# Designing a minibinder against MliC

The target is MliC, a membrane-bound inhibitor of c-type lysozyme, from Mesorhizobium sp. J18. The site is a surface of strands and adjoining loops, which an 89-residue minibinder meets with its third and fourth helices.

Target sequence: MAVILLSACVASTETAQDGAQPRFATYSCDDGTEMTVEAVQDKVHVVGPHGTEVELPASPPTQRSRYGTPPYALVIEGTEALWMVSGEVPVTCNR

Starting binder: GEEDIEEIERLFEEFFEAMKAGDEGKIKRIFTEIKEIAKKDRELFREFIRFFRKLLKRMKKDPKLLKKYKKYFIELLDILLEIMLKADQ

Computed backbone of the complex, before any changes:
Amino acid sequence: MAVILLSACVASTETAQDGAQPRFATYSCDDGTEMTVEAVQDKVHVVGPHGTEVELPASPPTQRSRYGTPPYALVIEGTEALWMVSGEVPVTCNR
Amino acid sequence: GEEDIEEIERLFEEFFEAMKAGDEGKIKRIFTEIKEIAKKDRELFREFIRFFRKLLKRMKKDPKLLKKYKKYFIELLDILLEIMLKADQ
Repeated sequence: MAVILLSACVASTETAQDGAQPRFATYSCDDGTEMTVEAVQDKVHVVGPHGTEVELPASPPTQRSRYGTPPYALVIEGTEALWMVSGEVPVTCNR
Repeated sequence: GEEDIEEIERLFEEFFEAMKAGDEGKIKRIFTEIKEIAKKDRELFREFIRFFRKLLKRMKKDPKLLKKYKKYFIELLDILLEIMLKADQ
């Protein structure tokens, strides 16, 4: 009597751990301006509308799609970015 | 899960339709519901932002509607900023 146990290979979980984002990107924004975002270590250097230039840390630091320091925040999802300034209507940008 | 994502999407769709209809009572009730979900379930922040961006795009195509209901967007924005920056602590 022989029992052959077929072990089903448990497929390794393939999770998208981090969103793929370029180190440097230029976005076209819905207010007619452009925004550039450059990844520098654990922060982004943002050159936004009307001469805004700021470095924003990842918030929380364990991911690479959300960045902020009051009153600014930047949320990246795929090729879209949301530029937020407290008290103002947010700007939607695309690359 | 997926049910939560679909519920958030439905709320944002109903919010937009209530604004288009000028139904102030419904706008207020849905807004309160959106705020409560945003504050209580931080793991849905990414989906919340996604649907917020979709709503914002639609409203920007209708400047009169956006102007009329701007206060709701600013208040939602401030809640989202608080949630996001509080996660840094």

All structures and binding outcomes here are computed, not measured. Each trial mutates the reference, meaning the best binder so far.

## Trial 1: Leu77→His and Leu81→Trp

Could you tell me whether this pair improves predicted affinity? No, it drops sharply. In helix 4, Leu77 packs against target Met84 and Pro90, and Leu81 against target Ala73, Met84 and Ser86. The variant cannot be placed reliably, so the contacts cannot say which mutation is responsible.

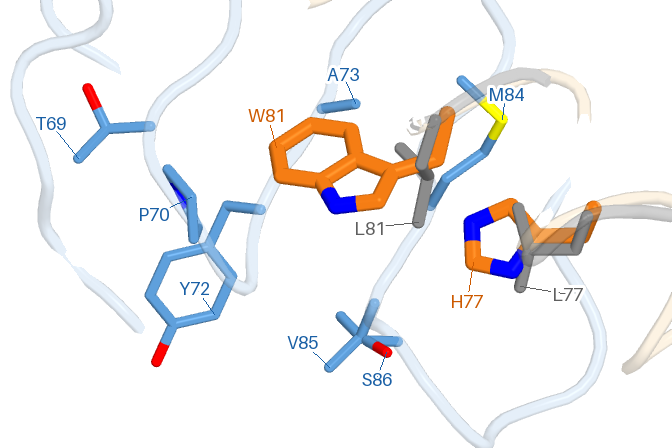
Leu77→His and Leu81→Trp near target Ala73, Met84 and Ser86, with old side chains gray, new ones orange and target residues blue. In every panel, a dashed line is a polar contact in that particular model; a bond that most other predictions lack is treated as absent in the text.

## Trial 2: Ile49→Thr

Is the target predicted to be bound less tightly after Ile49→Thr? Yes, less tightly. Ile49, in helix 3, rests on target Leu82, whereas threonine only grazes it and Val75. Binder Arg53 also loses target Leu82. The smaller, polar side chain probably covers this hydrophobic patch less well.

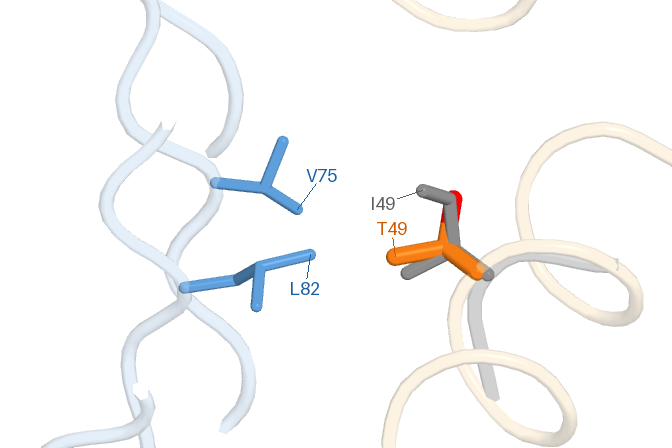
Ile49→Thr near target Val75 and Leu82, with the old binder laid onto the new pose.

## Trial 3: Ile74→Pro and Leu85→Phe

Is predicted binding preserved in this variant? No, it's reduced. Ile74 lies along target Gly87, Glu88 and Val89, but proline keeps only Gly87 and may distort helix 4. Phe85 adds target Thr69 to leucine's contacts with Gly68 and Pro70, while binder Met84 loses its backbone hydrogen bond to target Ser59.

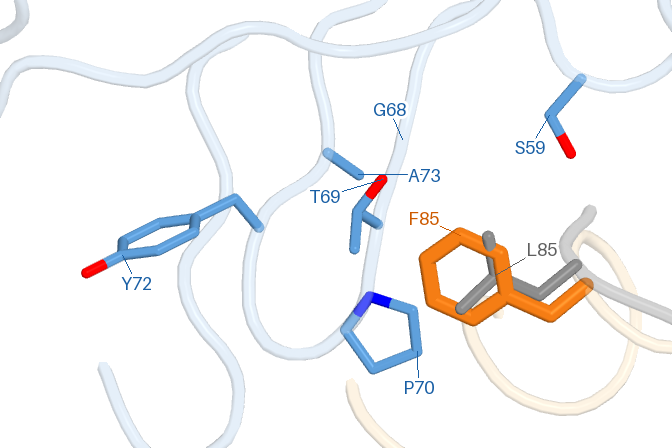
Leu85→Phe near target Gly68, Thr69 and Pro70.

## Trial 4: Phe45→His and Ala87→Pro

How does this variant stack up against the reference on predicted binding? Ahead of it. His45 packs against target Arg66 as phenylalanine does, and loop position 87 makes no lasting contact either way. Binder Arg46 gains target Arg66, and binder Met84 trades target Ala73 for Val75. These shifts don't clearly explain the gain, but both mutations join the reference.

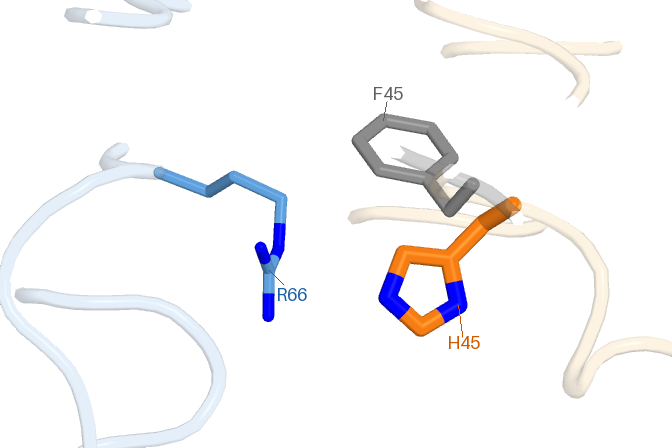
Phe45→His beside target Arg66.

## Trial 5: Ile49→Lys and Leu85→Phe

Is this pair predicted to gain affinity? No, it reduces affinity. Ile49 now touches target Arg66 and Val75; lysine keeps Val75 and forms a salt bridge with target Glu77. Phe85 leaves target Pro70 but reaches Ser59, Arg66, Tyr67 and Ala73. Binder Arg46 and Arg53 each lose a packing contact, so the new interactions may come at the expense of the existing fit.

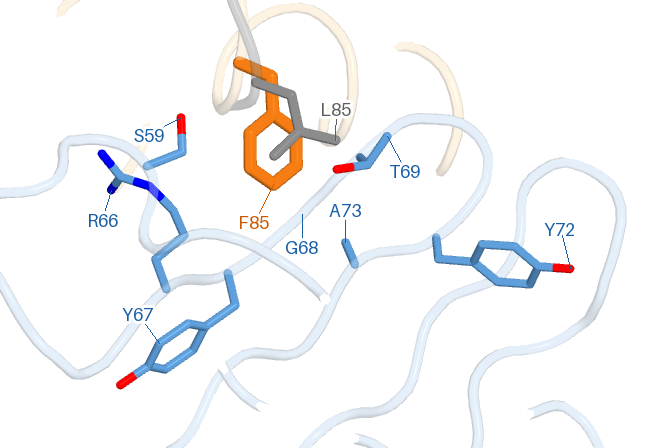
Leu85→Phe near target Ser59, Arg66, Tyr67 and Ala73.

## Trial 6: Lys57→Arg

Would you say Lys57→Arg improves predicted affinity? No, it holds steady. Lys57, in helix 3, forms a salt bridge with target Glu80, while arginine finds no stable partner. That bridge seems dispensable, and the reference keeps lysine.

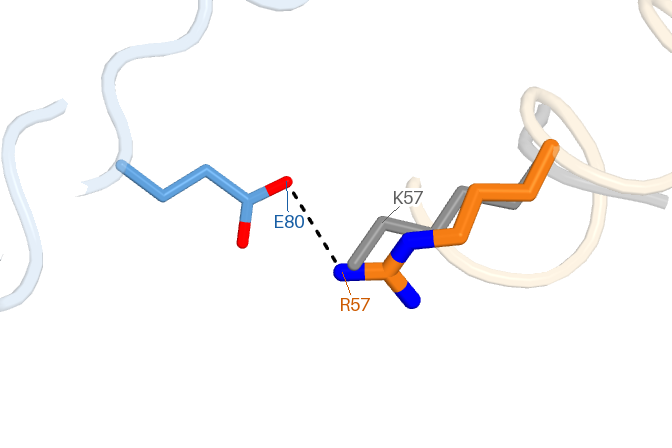
Lys57→Arg near target Glu80.

## Trial 7: Lys60→Leu

Is looser binding expected after Lys60→Leu? Yes, it is. From helix 3, Lys60 packs against target Asp30, forms a salt bridge with it and hydrogen-bonds to the backbone of target Pro90. Leucine has neither charge nor a side-chain donor and loses all these contacts, which likely explains the drop.

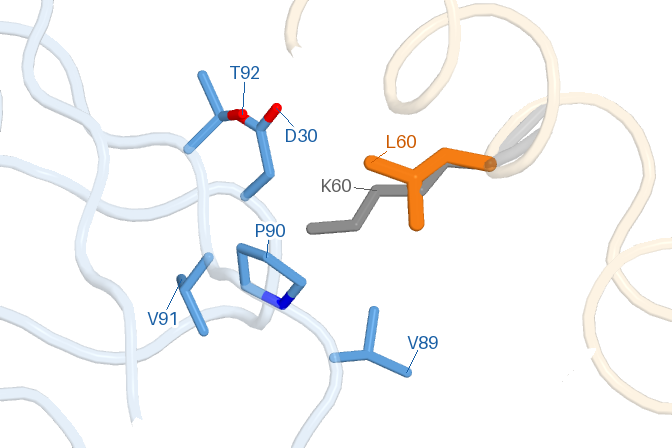
Lys60→Leu near target Asp30 and Pro90.

## Trial 8: Leu66→Pro and Leu85→Val

Does modelled binding survive these mutations? No, it's greatly reduced. Leu66 just brushes target Val89, and Leu85 packs against target Gly68 and Pro70. No dependable pose emerges for the variant. Proline and branched valine both suit helices less than leucine does, so either could unsettle helix 4.

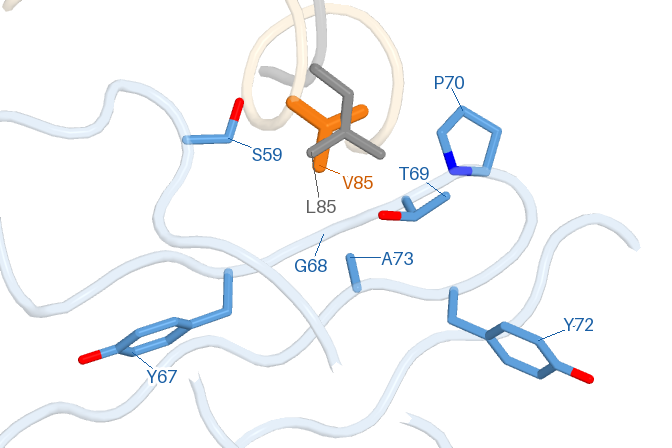
Leu85→Val near target Gly68 and Pro70.

## Trial 9: Leu80→Ile

How does Leu80→Ile compare with the reference on predicted binding? Roughly level. Leu80, in helix 4, scarcely reaches target Met84, and isoleucine makes no lasting contact. There is apparently little to lose, and leucine stays.

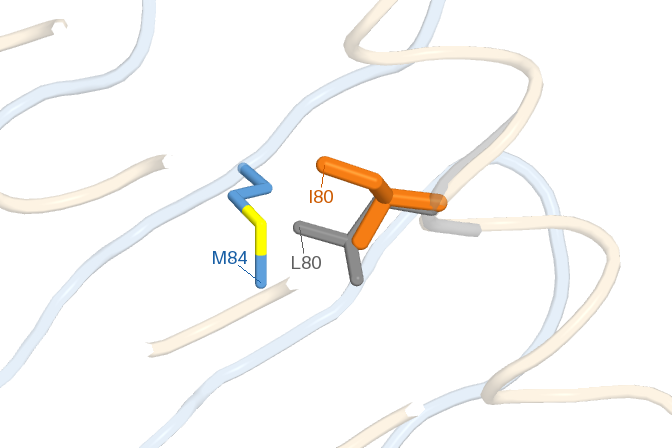
Leu80→Ile near target Met84.

## Trial 10: Asp78→His and Leu81→Arg

Is this a gain-of-affinity pair in the prediction? No, affinity falls. His78 loses aspartate's hydrogen bond to target Ser86. Arg81 exchanges leucine's packing against target Met84 and Ser86 for a hydrogen bond to the backbone of target Pro71. Binder Arg53 also loses its bridge to target Glu77. New backbone hydrogen bonds from binder Met84 and Leu85 apparently fail to compensate.

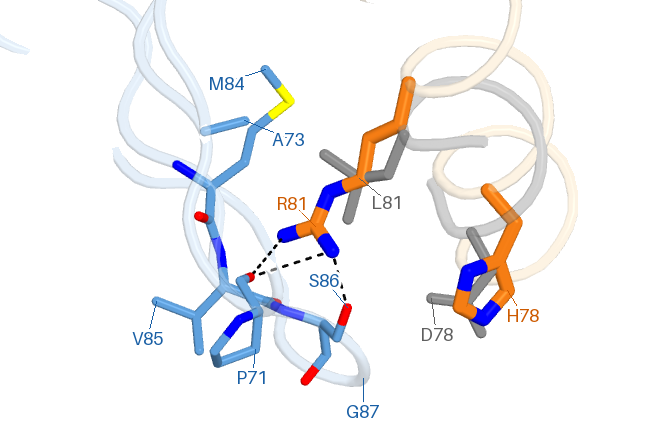
Asp78→His and Leu81→Arg near target Pro71, Met84 and Ser86.

## Trial 11: Arg46→Lys

Can you tell whether Arg46→Lys improves predicted affinity? No, it is steady. Either side chain packs against target Arg66 from helix 3, and either puts a positive charge next to it. The chemistry hardly changes, and the reference stands.

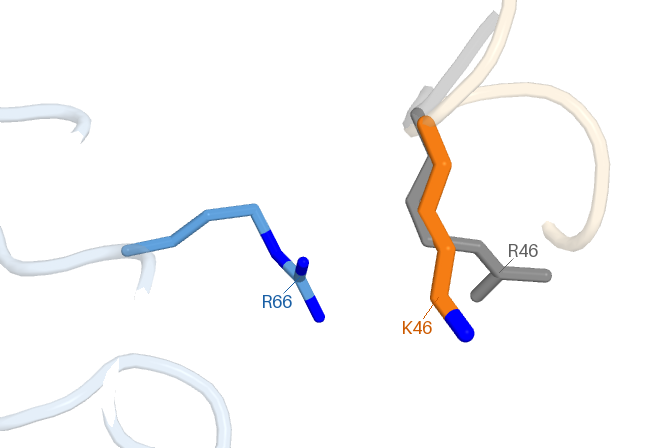
Arg46→Lys beside target Arg66.

## Trial 12: Ile49→Thr and Leu77→Gln

Is the target expected to be held less tightly after these mutations? No, about equally tightly. Thr49 loses target Arg66 and only skims Val75. Gln77 keeps leucine's packing against target Met84 and Pro90 and adds hydrogen bonds to the backbone of target Val85 and Glu88. Since Thr49 alone is unfavorable in trial 2, glutamine may be offsetting it, although the reference has changed since. Neither is kept.

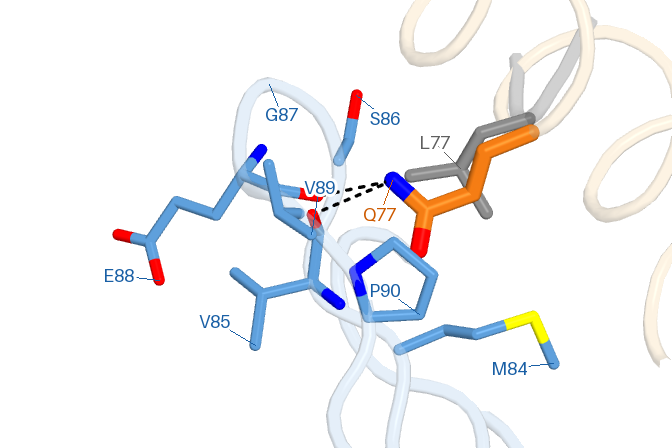
Leu77→Gln near target Met84, Val85, Glu88 and Pro90.

## Trial 13: Phe52→Arg

Is predicted binding preserved with Phe52→Arg? No, it's sharply reduced. The ring of Phe52, in helix 3, packs against target Pro90, and the arginine variant has no trustworthy pose. A charged group probably fits poorly against this nonpolar surface.

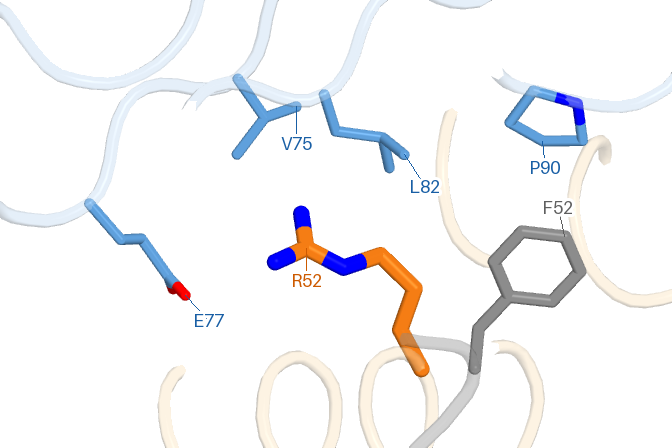
Phe52→Arg near target Leu82 and Pro90.

## Trial 14: Arg46→Pro

Where does Arg46→Pro stand against the reference on predicted binding? Ahead of it. Proline makes no persistent target contact, giving up the packing against target Arg66 but also removing the like charge beside it. Since lysine brings no gain here, relief of repulsion is a plausible reason. Pro46 joins the reference.

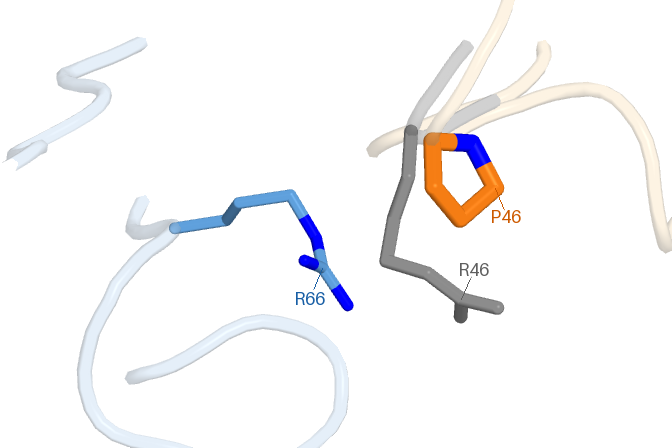
Arg46→Pro near target Arg66.

## Trial 15: Leu56→Met and Phe73→Trp

Do these mutations bring a predicted gain in affinity? No, they reduce it greatly. Leu56 in helix 3 and Phe73 in helix 4 both pack against target Pro90. Methionine keeps that contact, but tryptophan does not, and binder Ile74 loses target Glu88 and Val89. The larger ring may push helix 4 off this loop, though neither mutation is tested alone.

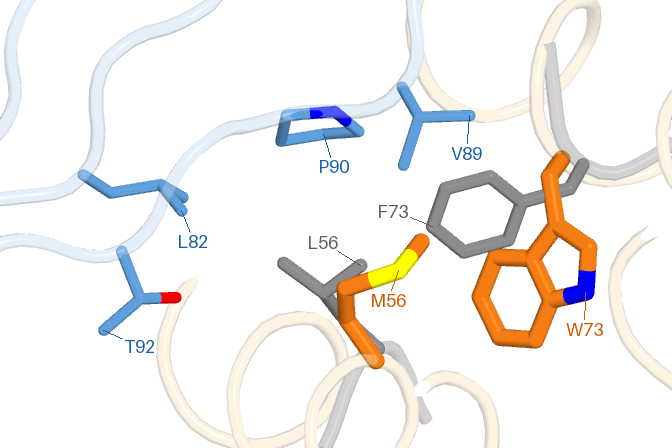
Leu56→Met and Phe73→Trp near target Val89 and Pro90.

## Trial 16: Lys60→Glu

Could you say whether Lys60→Glu improves predicted affinity? No, it drops steeply. Glutamate loses the salt bridge to target Asp30 and the hydrogen bond to target Pro90, and sets a negative charge beside Asp30. That added repulsion probably explains why it costs more than leucine.

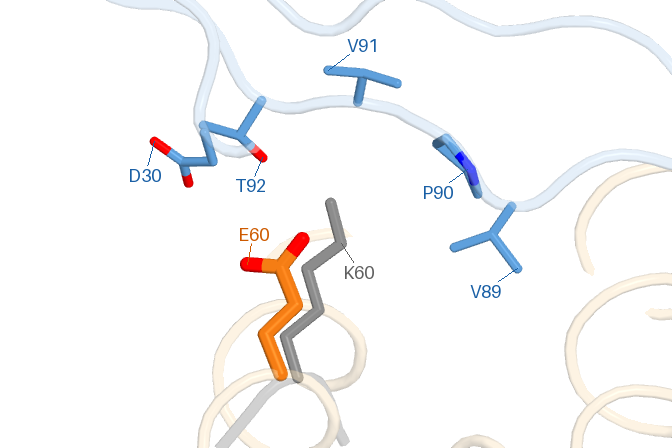
Lys60→Glu near target Asp30 and Pro90.

## Trial 17: Leu77→Met and Asp78→Glu

Will modelled binding be less tight after these mutations? No, about equally tight. Met77 keeps target Met84 and Pro90 and adds Ser86. Glu78 retains the hydrogen bond to target Ser86 and reaches the backbone of target Gly87. Both preserve the original chemistry, and their extra contacts bring no clear benefit, so the reference stands.

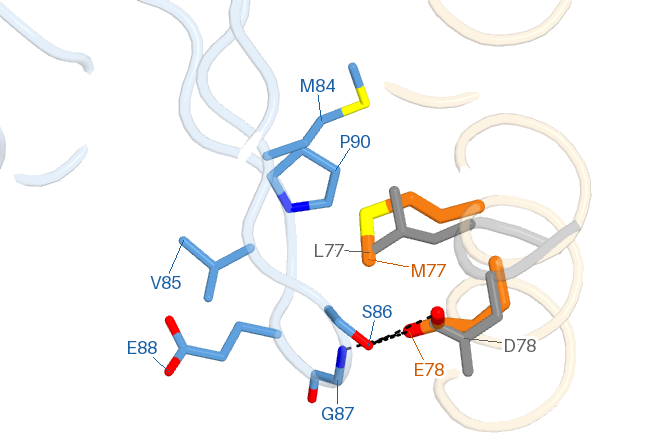
Leu77→Met and Asp78→Glu near target Met84, Ser86, Gly87 and Pro90.

## Trial 18: Leu81→Ile

Does Leu81→Ile preserve predicted binding? No, it's reduced. Isoleucine keeps target Met84 and Ser86 and adds Ala73. However, binder Asp78 shifts its hydrogen bond from target Ser86 to the Gly87 backbone, and binder Lys57 loses its salt bridge. The contacts give no clear cause; branching close to the helix backbone may fit less well.

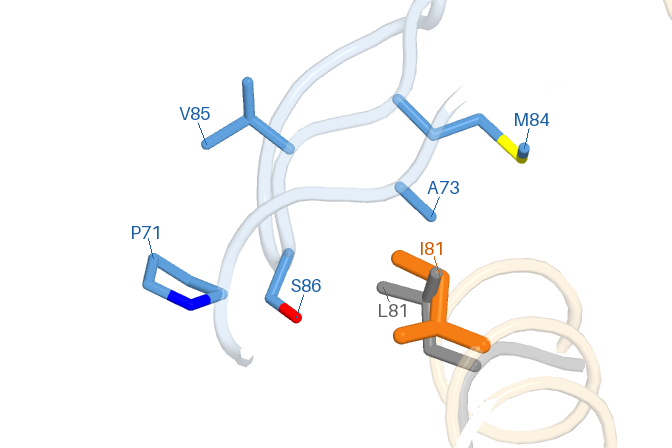
Leu81→Ile near target Ala73, Met84 and Ser86.

## Trial 19: Leu66→Phe and Leu77→Gln

How does this variant measure up to the reference on predicted binding? Ahead of it. Phe66 packs against target Val89, as leucine now does. Gln77 again hydrogen-bonds to the backbone of target Val85 and Glu88 while keeping Met84 and Pro90. Binder Phe52 gains target Leu82, though binder Phe73 loses target Pro90 and binder Asp78 its hydrogen bond to target Ser86. Glutamine's bonds plausibly help, but credit belongs to the pair, and both are kept.

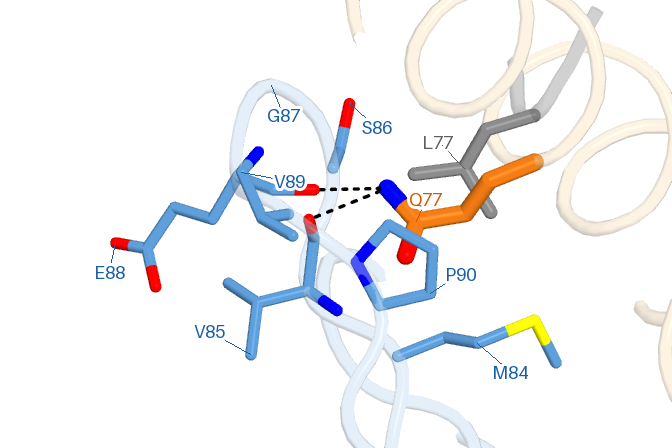
Leu77→Gln near target Met84, Val85, Glu88 and Pro90.

## The resulting binder

The best design carries Phe45→His, Arg46→Pro, Leu66→Phe, Leu77→Gln and Ala87→Pro. It is predicted to bind far better than the start, with a confidently modelled interface.

Its sequence: GEEDIEEIERLFEEFFEAMKAGDEGKIKRIFTEIKEIAKKDRELHPEFIRFFRKLLKRMKKDPKLFKKYKKYFIELQDILLEIMLKPDQ

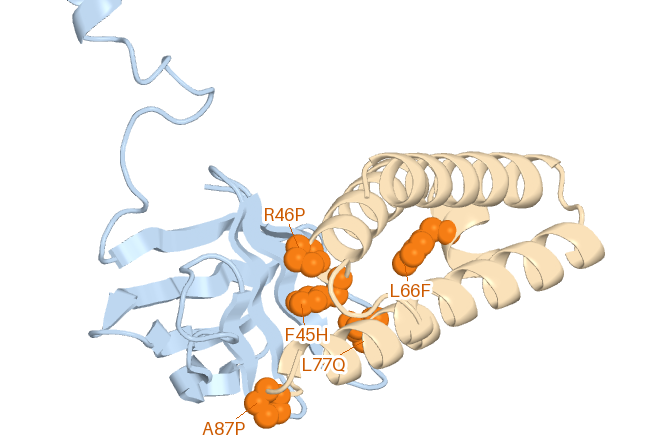
The final complex, with the target pale blue, the binder pale orange and side chains that differ from the start as orange spheres.

## What MliC wants from a binder

The predictions favor nonpolar packing along the target's strands and loops. In helix 3, that means Ile49 against target Val75, Phe52 against target Leu82 and Pro90, and Leu56 against target Pro90. In helix 4, Phe66 and Ile74 cover target Val89, Leu81 meets target Ala73, Met84 and Ser86, and Leu85 lies along target Gly68 to Pro70. Glutamine appears to suit binder position 77, where it both packs and hydrogen-bonds to the target backbone.

They also favor matched charges: lysine at binder position 60 for target Asp30, and uncharged proline over arginine or lysine at position 46, near target Arg66. Binder Arg53 bridges target Glu77 and Glu80 but is never mutated, while the bridge from binder Lys57 seems optional.

They argue against leucine or, especially, glutamate at binder position 60, arginine at 52, isoleucine at 81 and, less firmly, threonine at 49. Proline within helix 4, tryptophan at 73 or 81, and replacements for Leu85 are also best avoided, though these fare poorly only in pairs, so their individual costs remain uncertain.